# Sequence changes in a minibinder against TsaE

The target was the tRNA threonylcarbamoyladenosine biosynthesis protein TsaE from Bacillales.

Target sequence: MTPLTRTPASCRPLTGEKGETNTDTSIYTFLSNDERDTARLAEQLAGLMEPGTVVTLDGDLGAGKTRFSQAVARALGVPGIVNSPTFTIIKEYEGDRLPFYHMDVYRISELEAGELGLDDYFFGEGVTLVEWAELIPGLLPADYLAIRLNRTGDTERTIELMPHGELYEHWCKRLKENGTIL

Starting binder: MIIEAPTYREVRRWVREYARSQGLRPRIYRLLDNKIIAYLYDPSDGGGSYERFLFLVEDLRELLQ

The predicted pose of the binder on its target:
């Protein structure tokens, strides 16, 4: 009988049971002294981005989320940023090699966000950056890179990266190995 | 002549296909009130010229019930 040929939920990952301390609930840190430092992180991440990339961006008002988003857009080759119309939720841009989808869900509920068809972006061909993603935790894909901006001074920021999934764990390990993050 | 309001996916597809045919890059803003504003511009000329479109889209929630 062929019904037993279905893949069971206990299928093992290719990498197996690696007991690495740096892969268990990892939080990586980038210390930024100014906007150029913050832009440098955005540029390094943009260089790693590929179709289906999802990055969340959280932090208090004034923490630098917009500046970070603009740096990512610029690194992806999005031509100059024009002010968006009032009440914009999702912005779709074309970069040099990848579409860039920039979302700000601050003004809507998770229920309302659920009506937007976000999977078309998350599993599409572009890069998705979601500001205030902590407001829609049930809608996020399983794999994404969470970024939190913490203001620590007038120009200083502590930027925390929390990878979810093997791709983003690999990104963070590469950035740590090259000295970008701690 | 009553034309059904397009869906978001239909508008997005049309804008992207039209932009590609014209050698332009689209910039699409999805607003609350079921509105889409699209700009089509040539990135190499600093955005000095562009085409702008406004679309009203169908609320898919009612169609998915």

All structures, and all judgments of whether a change raised, lowered or preserved binding, were computed rather than measured.

Mutant 1 combined Tyr8→Gln, Arg9→Phe and Tyr41→Leu. In the binder's first helix, Tyr8 had hydrogen-bonded to target Glu92 and Tyr121 and rested against the latter, while Arg9 formed a salt bridge with target Asp120. Tyr41, in the third strand, had touched target Pro79. Predicted binding was greatly diminished, and the starting design remained the running best. No reliable complex emerged. Losing two aromatic contacts and a charge pair together may have been too much, but no single change could be blamed.

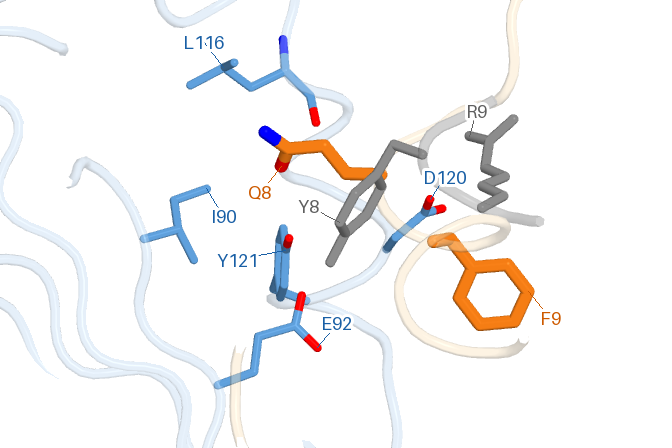
Tyr8→Gln and Arg9→Phe overlaid on the earlier pose near target Glu92, Asp120 and Tyr121, with old side chains gray, new ones orange and target residues blue. Dashes in these pictures mark polar contacts in a single prediction; the text counts only contacts that most of the models share.

Mutant 2 paired Tyr8→Gln with Tyr29→Asp. Besides the helix contacts of Tyr8, this involved a ring in the binder's second strand that had lain against target Ser84, Pro85, Thr88 and Lys91. The computed binding call was much weakened relative to the running best, and the binder could not be placed with certainty. A short, charged aspartate probably covered that surface poorly, although Tyr8→Gln was also a suspect.

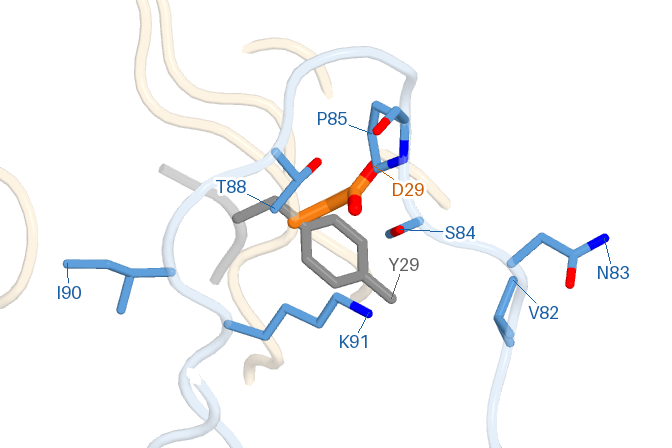
Tyr29→Asp overlaid on the earlier pose beside target Ser84, Pro85, Thr88 and Lys91.

Mutant 3 carried Pro26→Arg, Leu32→Val and Pro43→Glu. In the second strand, Pro26 had touched target Glu94, while Leu32 had contacted target Phe87 and Ile89 and made a backbone hydrogen bond with Phe87. Pro43, in a loop, had only grazed target Pro79. The predicted verdict was an impaired binder, with an uncertain binding mode. Valine may have been too short to reach the hydrophobic partners of Leu32, though the other changes could have contributed.

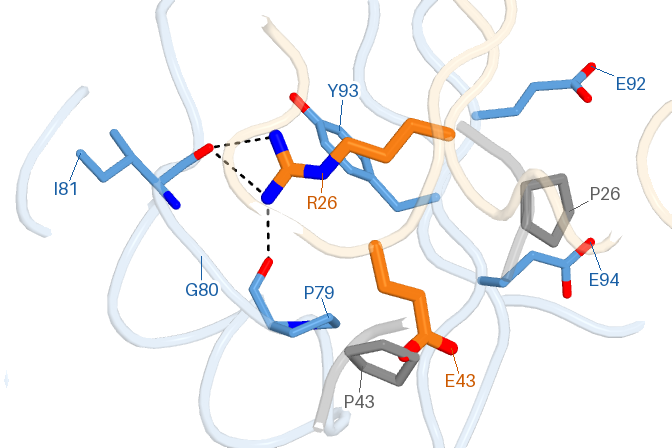
Pro26→Arg and Pro43→Glu with target Pro79, Tyr93 and Glu94.

Mutant 4 introduced Arg16→His, Arg30→Ile and Arg61→Glu. Arg16, in the first helix, had formed salt bridges with target Glu92 and Glu94. Arg30 had paired its backbone with target Ile89 and Ile90, touched Ile90 and Leu116, and hydrogen-bonded to the Leu116 backbone. Arg61, in the tail, had rested on target Glu115. The mutant was flagged for a large predicted affinity loss and gave no dependable structure. Removing three positive charges at once plausibly suited this acidic surface badly, without showing that each arginine was needed.

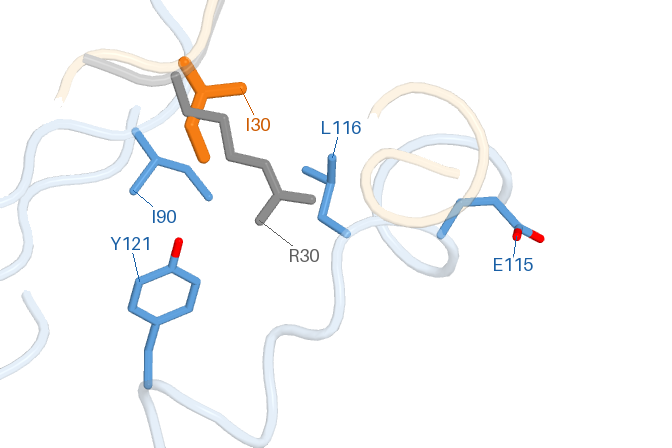
Arg30→Ile overlaid on the earlier pose near target Ile90, Leu116 and Tyr121.

Mutant 5 combined Arg16→Phe, Arg25→Val and Tyr29→Trp. Arg16 had paired with the two target glutamates, and Tyr29 had covered the patch around target Pro85. Arg25, at the start of the second strand, had formed a salt bridge with target Asp96, touched Glu94 and hydrogen-bonded to the Gly77 backbone. In the prediction, these changes seemed to hurt binding badly, leaving the binder's position unresolved. Two charged partners for the target's carboxylates were gone, and tryptophan may also have been too bulky.

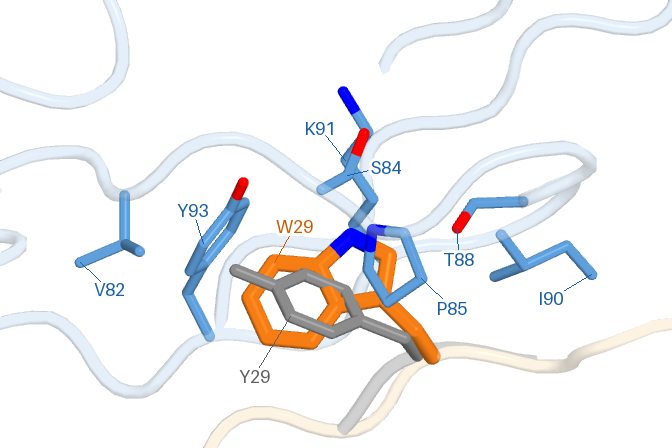
Tyr29→Trp overlaid on the earlier pose near target Pro85, Thr88, Lys91 and Tyr93.

Mutant 6 joined Arg16→Lys with Leu31→Tyr. Arg16 had bridged target Glu92 and Glu94, whereas Leu31, in the second strand, had lightly brushed the target stretch from Pro85 to Ile89. Computational scoring placed the pair far below the running best, and no trustworthy complex was found. Since lysine kept the positive charge, crowding by the larger tyrosine seemed the likelier cause, though this was not tested alone.

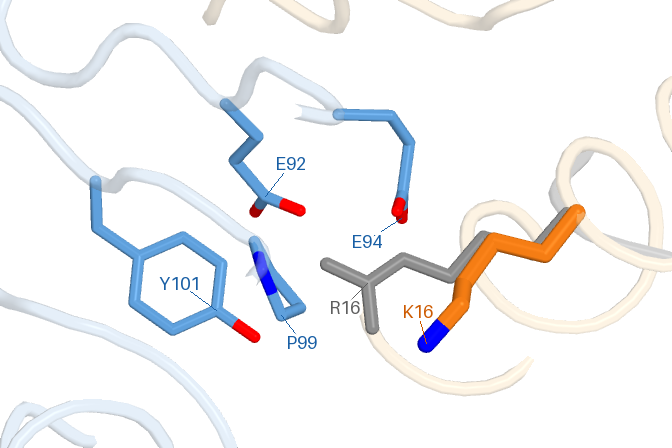
Arg16→Lys overlaid on the earlier pose near target Glu92, Glu94 and Tyr101.

Mutant 7 made the single change Pro26→Val, where the proline had rested against target Glu94. Predicted binding was enhanced, and this became the running best. Val26 kept that contact and added a hydrogen bond from its backbone to Glu94, while binder Arg27 lost its bond to the backbone of target Pro79. Proline has no amide hydrogen to donate, so valine probably helped by supplying one, along with a shape well suited to a strand.

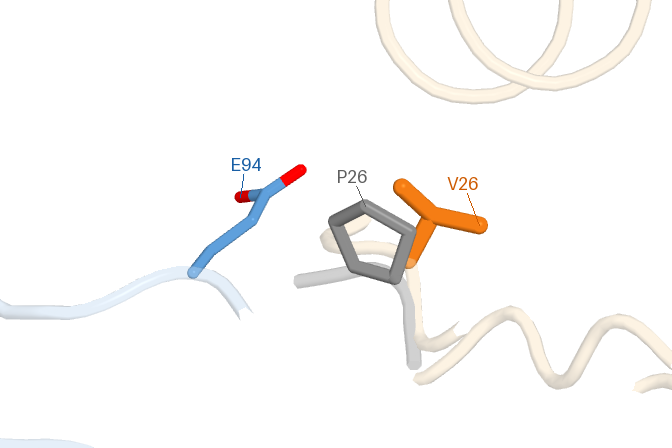
Pro26→Val next to target Glu94.

Mutant 8 carried Gly46→Pro and Ser49→Val, at binder loop positions that had made no lasting contact with the target. The computed binding call was improved relative to the running best, and both changes were carried forward. Pro46 now lay against target Pro79, while Val49 still had no steady partner. The new nonpolar contact and a stiffer loop could explain the gain, but the two changes were not separated.

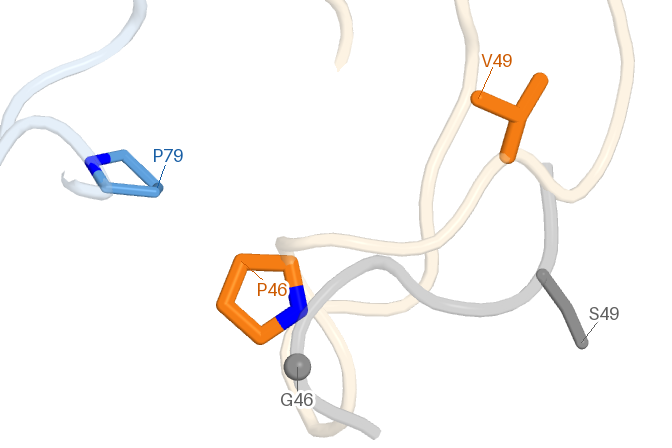
Gly46→Pro and Ser49→Val with target Pro79.

Mutant 9 combined Arg27→Trp and Leu31→Phe in the second strand. Arg27 had leaned on target Tyr93, and Leu31 by now touched target Pro85 and Phe87. The predicted verdict was a severely impaired binder, whose placement was unreliable. This was the second large drop involving an aromatic ring at position 31, which suggested limited room there. Tryptophan at position 27 may equally have interfered.

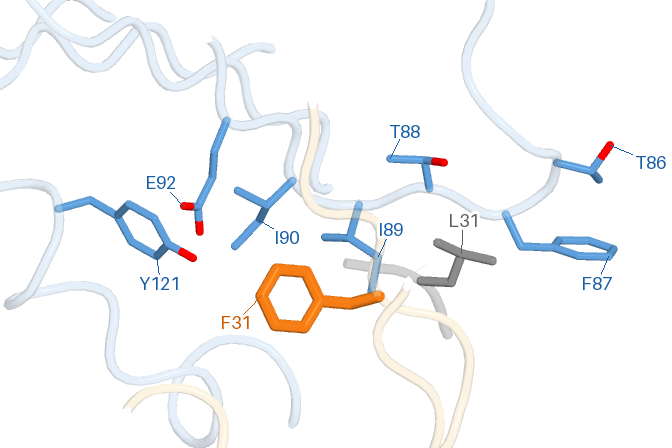
Leu31→Phe overlaid on the earlier pose near target Phe87, Thr88 and Ile89.

Mutant 10 introduced Tyr29→Lys, Arg30→Tyr and Arg61→Asn. Tyr29 had covered its patch around target Pro85, now including Tyr93. Arg30 had added a hydrogen bond with target Tyr121 to its earlier contacts, and Arg61 had touched target Glu115 and formed a salt bridge with Glu112. The flag was for a large loss of predicted affinity, with no convincing docked structure. Lysine probably replaced the flat ring poorly, especially beside target Lys91, although the other changes clouded that reading.

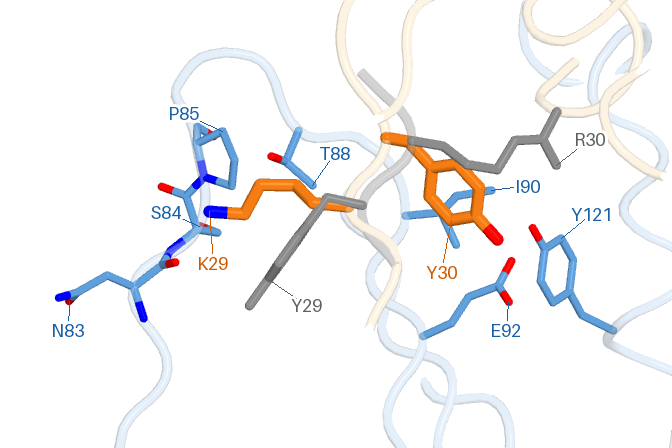
Tyr29→Lys and Arg30→Tyr overlaid on the earlier pose near target Pro85, Thr88, Ile90 and Tyr121.

Mutant 11 tested Arg25→Lys alone. In the running best, this arginine had both rested on target Glu94 and formed a salt bridge with it. The change seemed not to matter for predicted binding and was not kept. Lys25 retained the contact without the salt bridge, suggesting that a long, positive side chain sufficed even without that particular pairing.

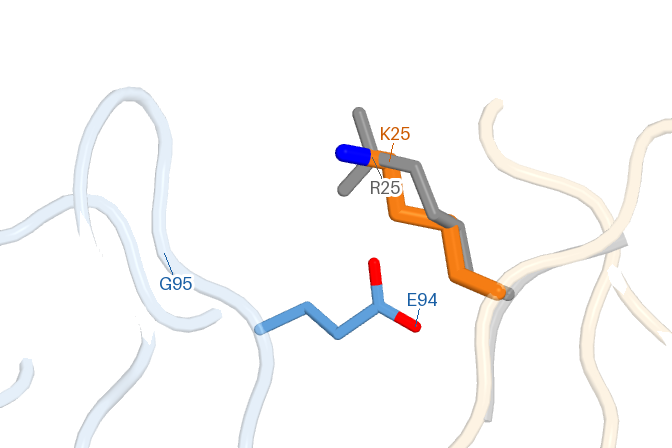
Arg25→Lys beside target Glu94 and Gly95.

Mutant 12 tested Leu32→Pro alone. The leucine had contacted target Phe87 and Ile89 and shared a backbone hydrogen bond with Phe87. Scoring of the modelled complex placed it far below the running best, and the binding mode became uncertain. Proline probably distorted the end of the strand while also removing the side chain that reached this hydrophobic patch.

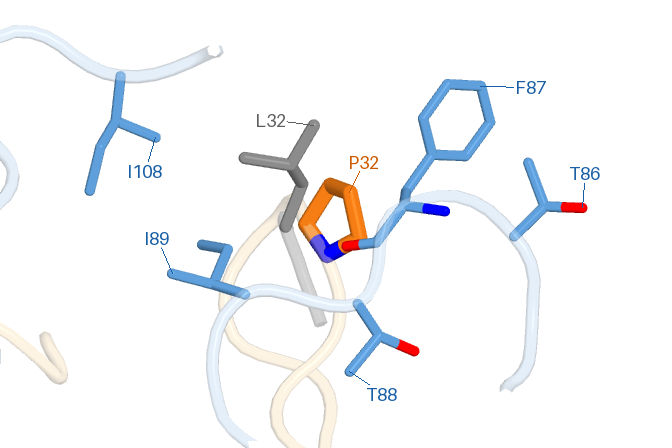
Leu32→Pro overlaid on the earlier pose near target Phe87, Ile89 and Ile108.

Mutant 13 combined Arg9→Ala, Arg30→Met and Gln65→Leu. Arg9 had paired with target Asp120, Arg30 had contacted target Ile89, Ile90, Leu116 and Tyr121, and the terminal Gln65 had no steady partner. Predicted binding was preserved, so the running best stayed. Ala9 and Leu65 made no lasting contacts, while Met30 kept the backbone pairing and lay against target Ile90 and Tyr121. Binder Tyr8 exchanged its hydrogen bonds for contact with target Leu116, and binder Arg12 switched from target Tyr101 to Tyr121. Neither replaced arginine appeared essential, perhaps because nonpolar contacts compensated.

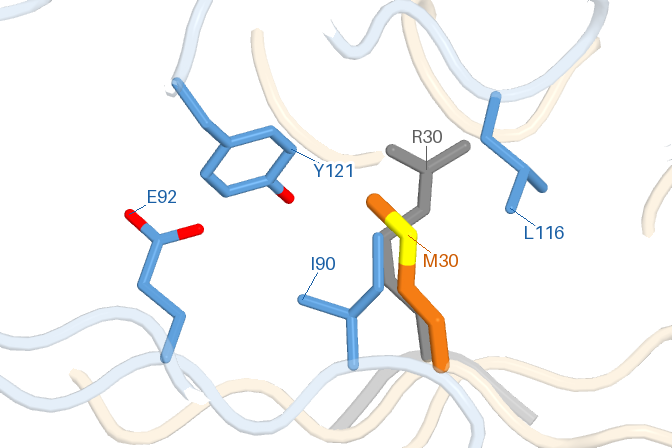
Arg30→Met among target Ile90, Leu116 and Tyr121.

Mutant 14 carried Tyr29→Phe, Arg30→Ile and Asn34→Arg. Tyr29 had covered the patch around target Pro85, Arg30 had paired with the target strand and reached Leu116 and Tyr121, and the loop residue Asn34 had no regular contact. The computed binding call was improved relative to the running best, and all three changes were kept. Phe29 held the same contacts without a hydroxyl, Ile30 kept the backbone pairing and touched target Ile90, and Arg34 formed a salt bridge with target Glu115. Binder Tyr8 and Arg12 rearranged as in mutant 13, so that shift alone was an unlikely explanation. The new charge pair and isoleucine's preference for strands were plausible contributors. Arg30→Ile had also been in mutant 4, whose loss probably depended on the accompanying changes or the earlier background.

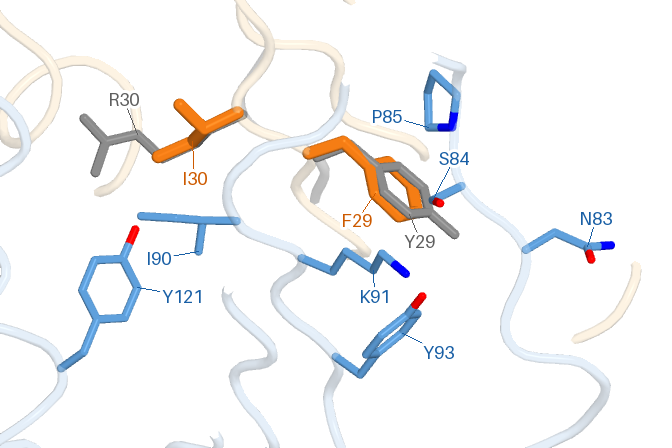
Tyr29→Phe and Arg30→Ile with target Pro85, Ile90, Lys91 and Tyr93.

Mutant 15 made the change Gly48→Arg at a binder loop position with no steady target contact. The predicted verdict was an equivalent binder, and the change was not adopted. Arg48 found no partner either, suggesting that extra positive charge offered little when out of reach of the target's acidic groups.

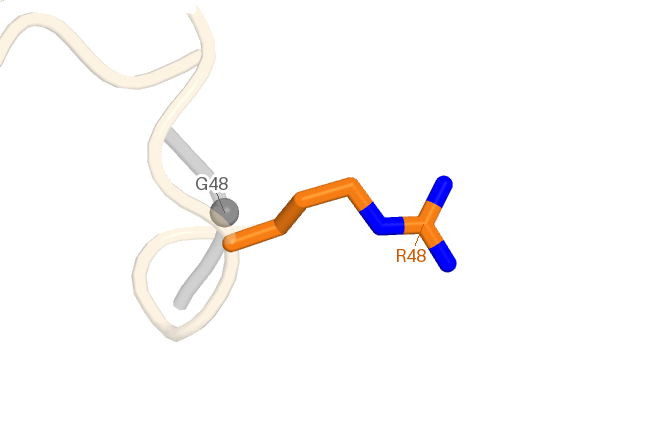
Gly48→Arg, with no target residue close enough to be drawn.

Mutant 16 paired Arg12→Tyr with Leu32→Ala. Arg12, in the first helix, had rested on target Glu92 and Tyr121, forming a salt bridge with the former and a hydrogen bond with the latter. Leu32 had touched target Phe87, Ile89 and Arg107. The pair was flagged for a large predicted affinity loss, and the binder shifted on the target. Tyr12 touched target Tyr121 and hydrogen-bonded to the Leu116 backbone but left Glu92, while Ala32 kept only its contacts with Phe87. Binder Arg16 and Val26 lost their bonds to target Glu94, and Arg25 lost its bond to Asp96. Weakening a charged anchor and a hydrophobic one together probably loosened the whole interface.

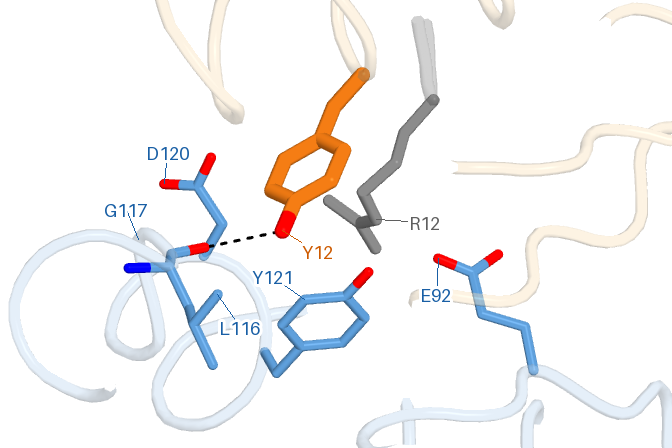
Arg12→Tyr near target Glu92, Leu116 and Tyr121.

Mutant 17 combined Pro6→Arg, Arg61→Glu and Leu63→Ala, all in binder loop regions. Only Arg61 had held a steady contact, a salt bridge with target Glu115. These changes seemed to make no real difference to predicted binding and were set aside. None of the new residues engaged the target, and binder Arg25 and Leu32 lost their respective contacts with target Asp96 and Arg107. The tail's salt bridge appeared dispensable, possibly because binder Arg34 was also available to Glu115.

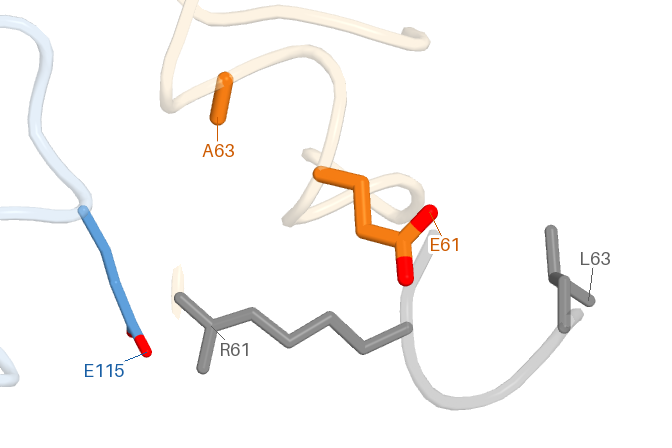
Arg61→Glu and Leu63→Ala near target Glu115, with the old binder overlaid on the new pose.

Mutant 18 introduced Arg16→Lys, Ile36→Val and Leu60→Pro. Arg16 had formed salt bridges with target Glu92 and Glu94, while Ile36 in the third strand and Leu60 in the tail had no stable target contacts. Computational scoring placed it above the running best, and the changes were kept. Lys16 paired only with Glu92, and Val36 and Pro60 remained without partners. Binder Arg12 lost its close packing on target Glu92, Leu32 its backbone bond with target Phe87, and Ile37 its contact with target Pro85. The contacts did not explain the gain. The tolerance of Lys16 here did, however, point further toward Leu31→Tyr as the problem in mutant 6.

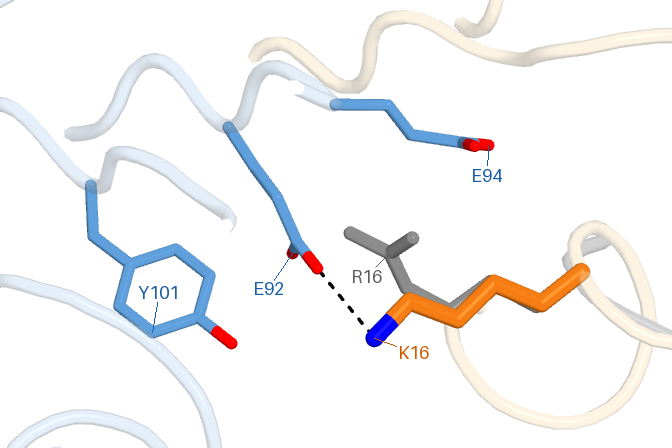
Arg16→Lys near target Glu92, Glu94 and Tyr101.

Mutant 18 was the best design overall, with a confidently modelled interface and far better predicted binding than the start. It carried Arg16→Lys, Pro26→Val, Tyr29→Phe, Arg30→Ile, Asn34→Arg, Ile36→Val, Gly46→Pro, Ser49→Val and Leu60→Pro.

Final binder: MIIEAPTYREVRRWVKEYARSQGLRVRIFILLDRKVIAYLYDPSDPGGVYERFLFLVEDPRELLQ

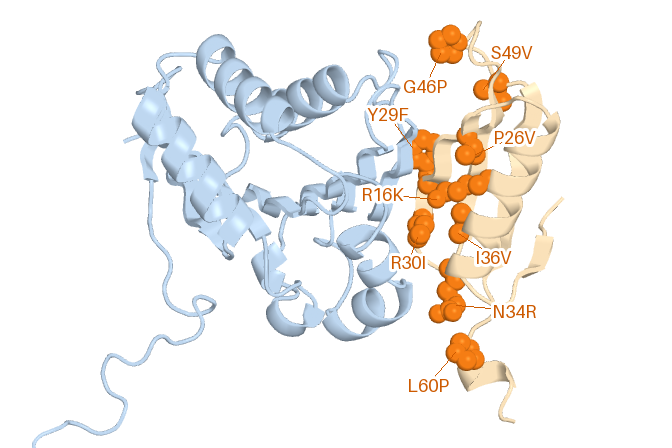
The whole final complex, with the target pale blue, the binder pale orange and side chains that differ from the start shown as orange spheres.

The predictions favored a binder whose second strand paired with the target strand running from Ile89 to Glu94. Binder Ile28 and Ile30 supplied the backbone pairing, and valine at position 26 added a backbone hydrogen bond in the only gain traced to a single change. Along that strand, the favored side chains were phenylalanine or tyrosine at 29 over target Pro85, a nonpolar residue at 30 against target Ile90, and leucines at 31 and 32, the latter reaching target Phe87 and Ile89. Nearby, binder Tyr8 lay against target Leu116 and Pro46 against target Pro79.

The predictions also favored positive charges placed directly opposite the target's acidic residues: arginine at binder position 12 and lysine or arginine at 16 for Glu92, either residue at 25 near Glu94, and arginine at 34 for Glu115. Binder Arg9 and Arg61 appeared more expendable. The clearest thing to avoid was proline at 32. On the weaker evidence of combined changes, the predictions also disfavored shorter side chains at 32, aromatic rings at 31, charged residues or tryptophan at 29, glutamine at 8, and removing several interface charges at once.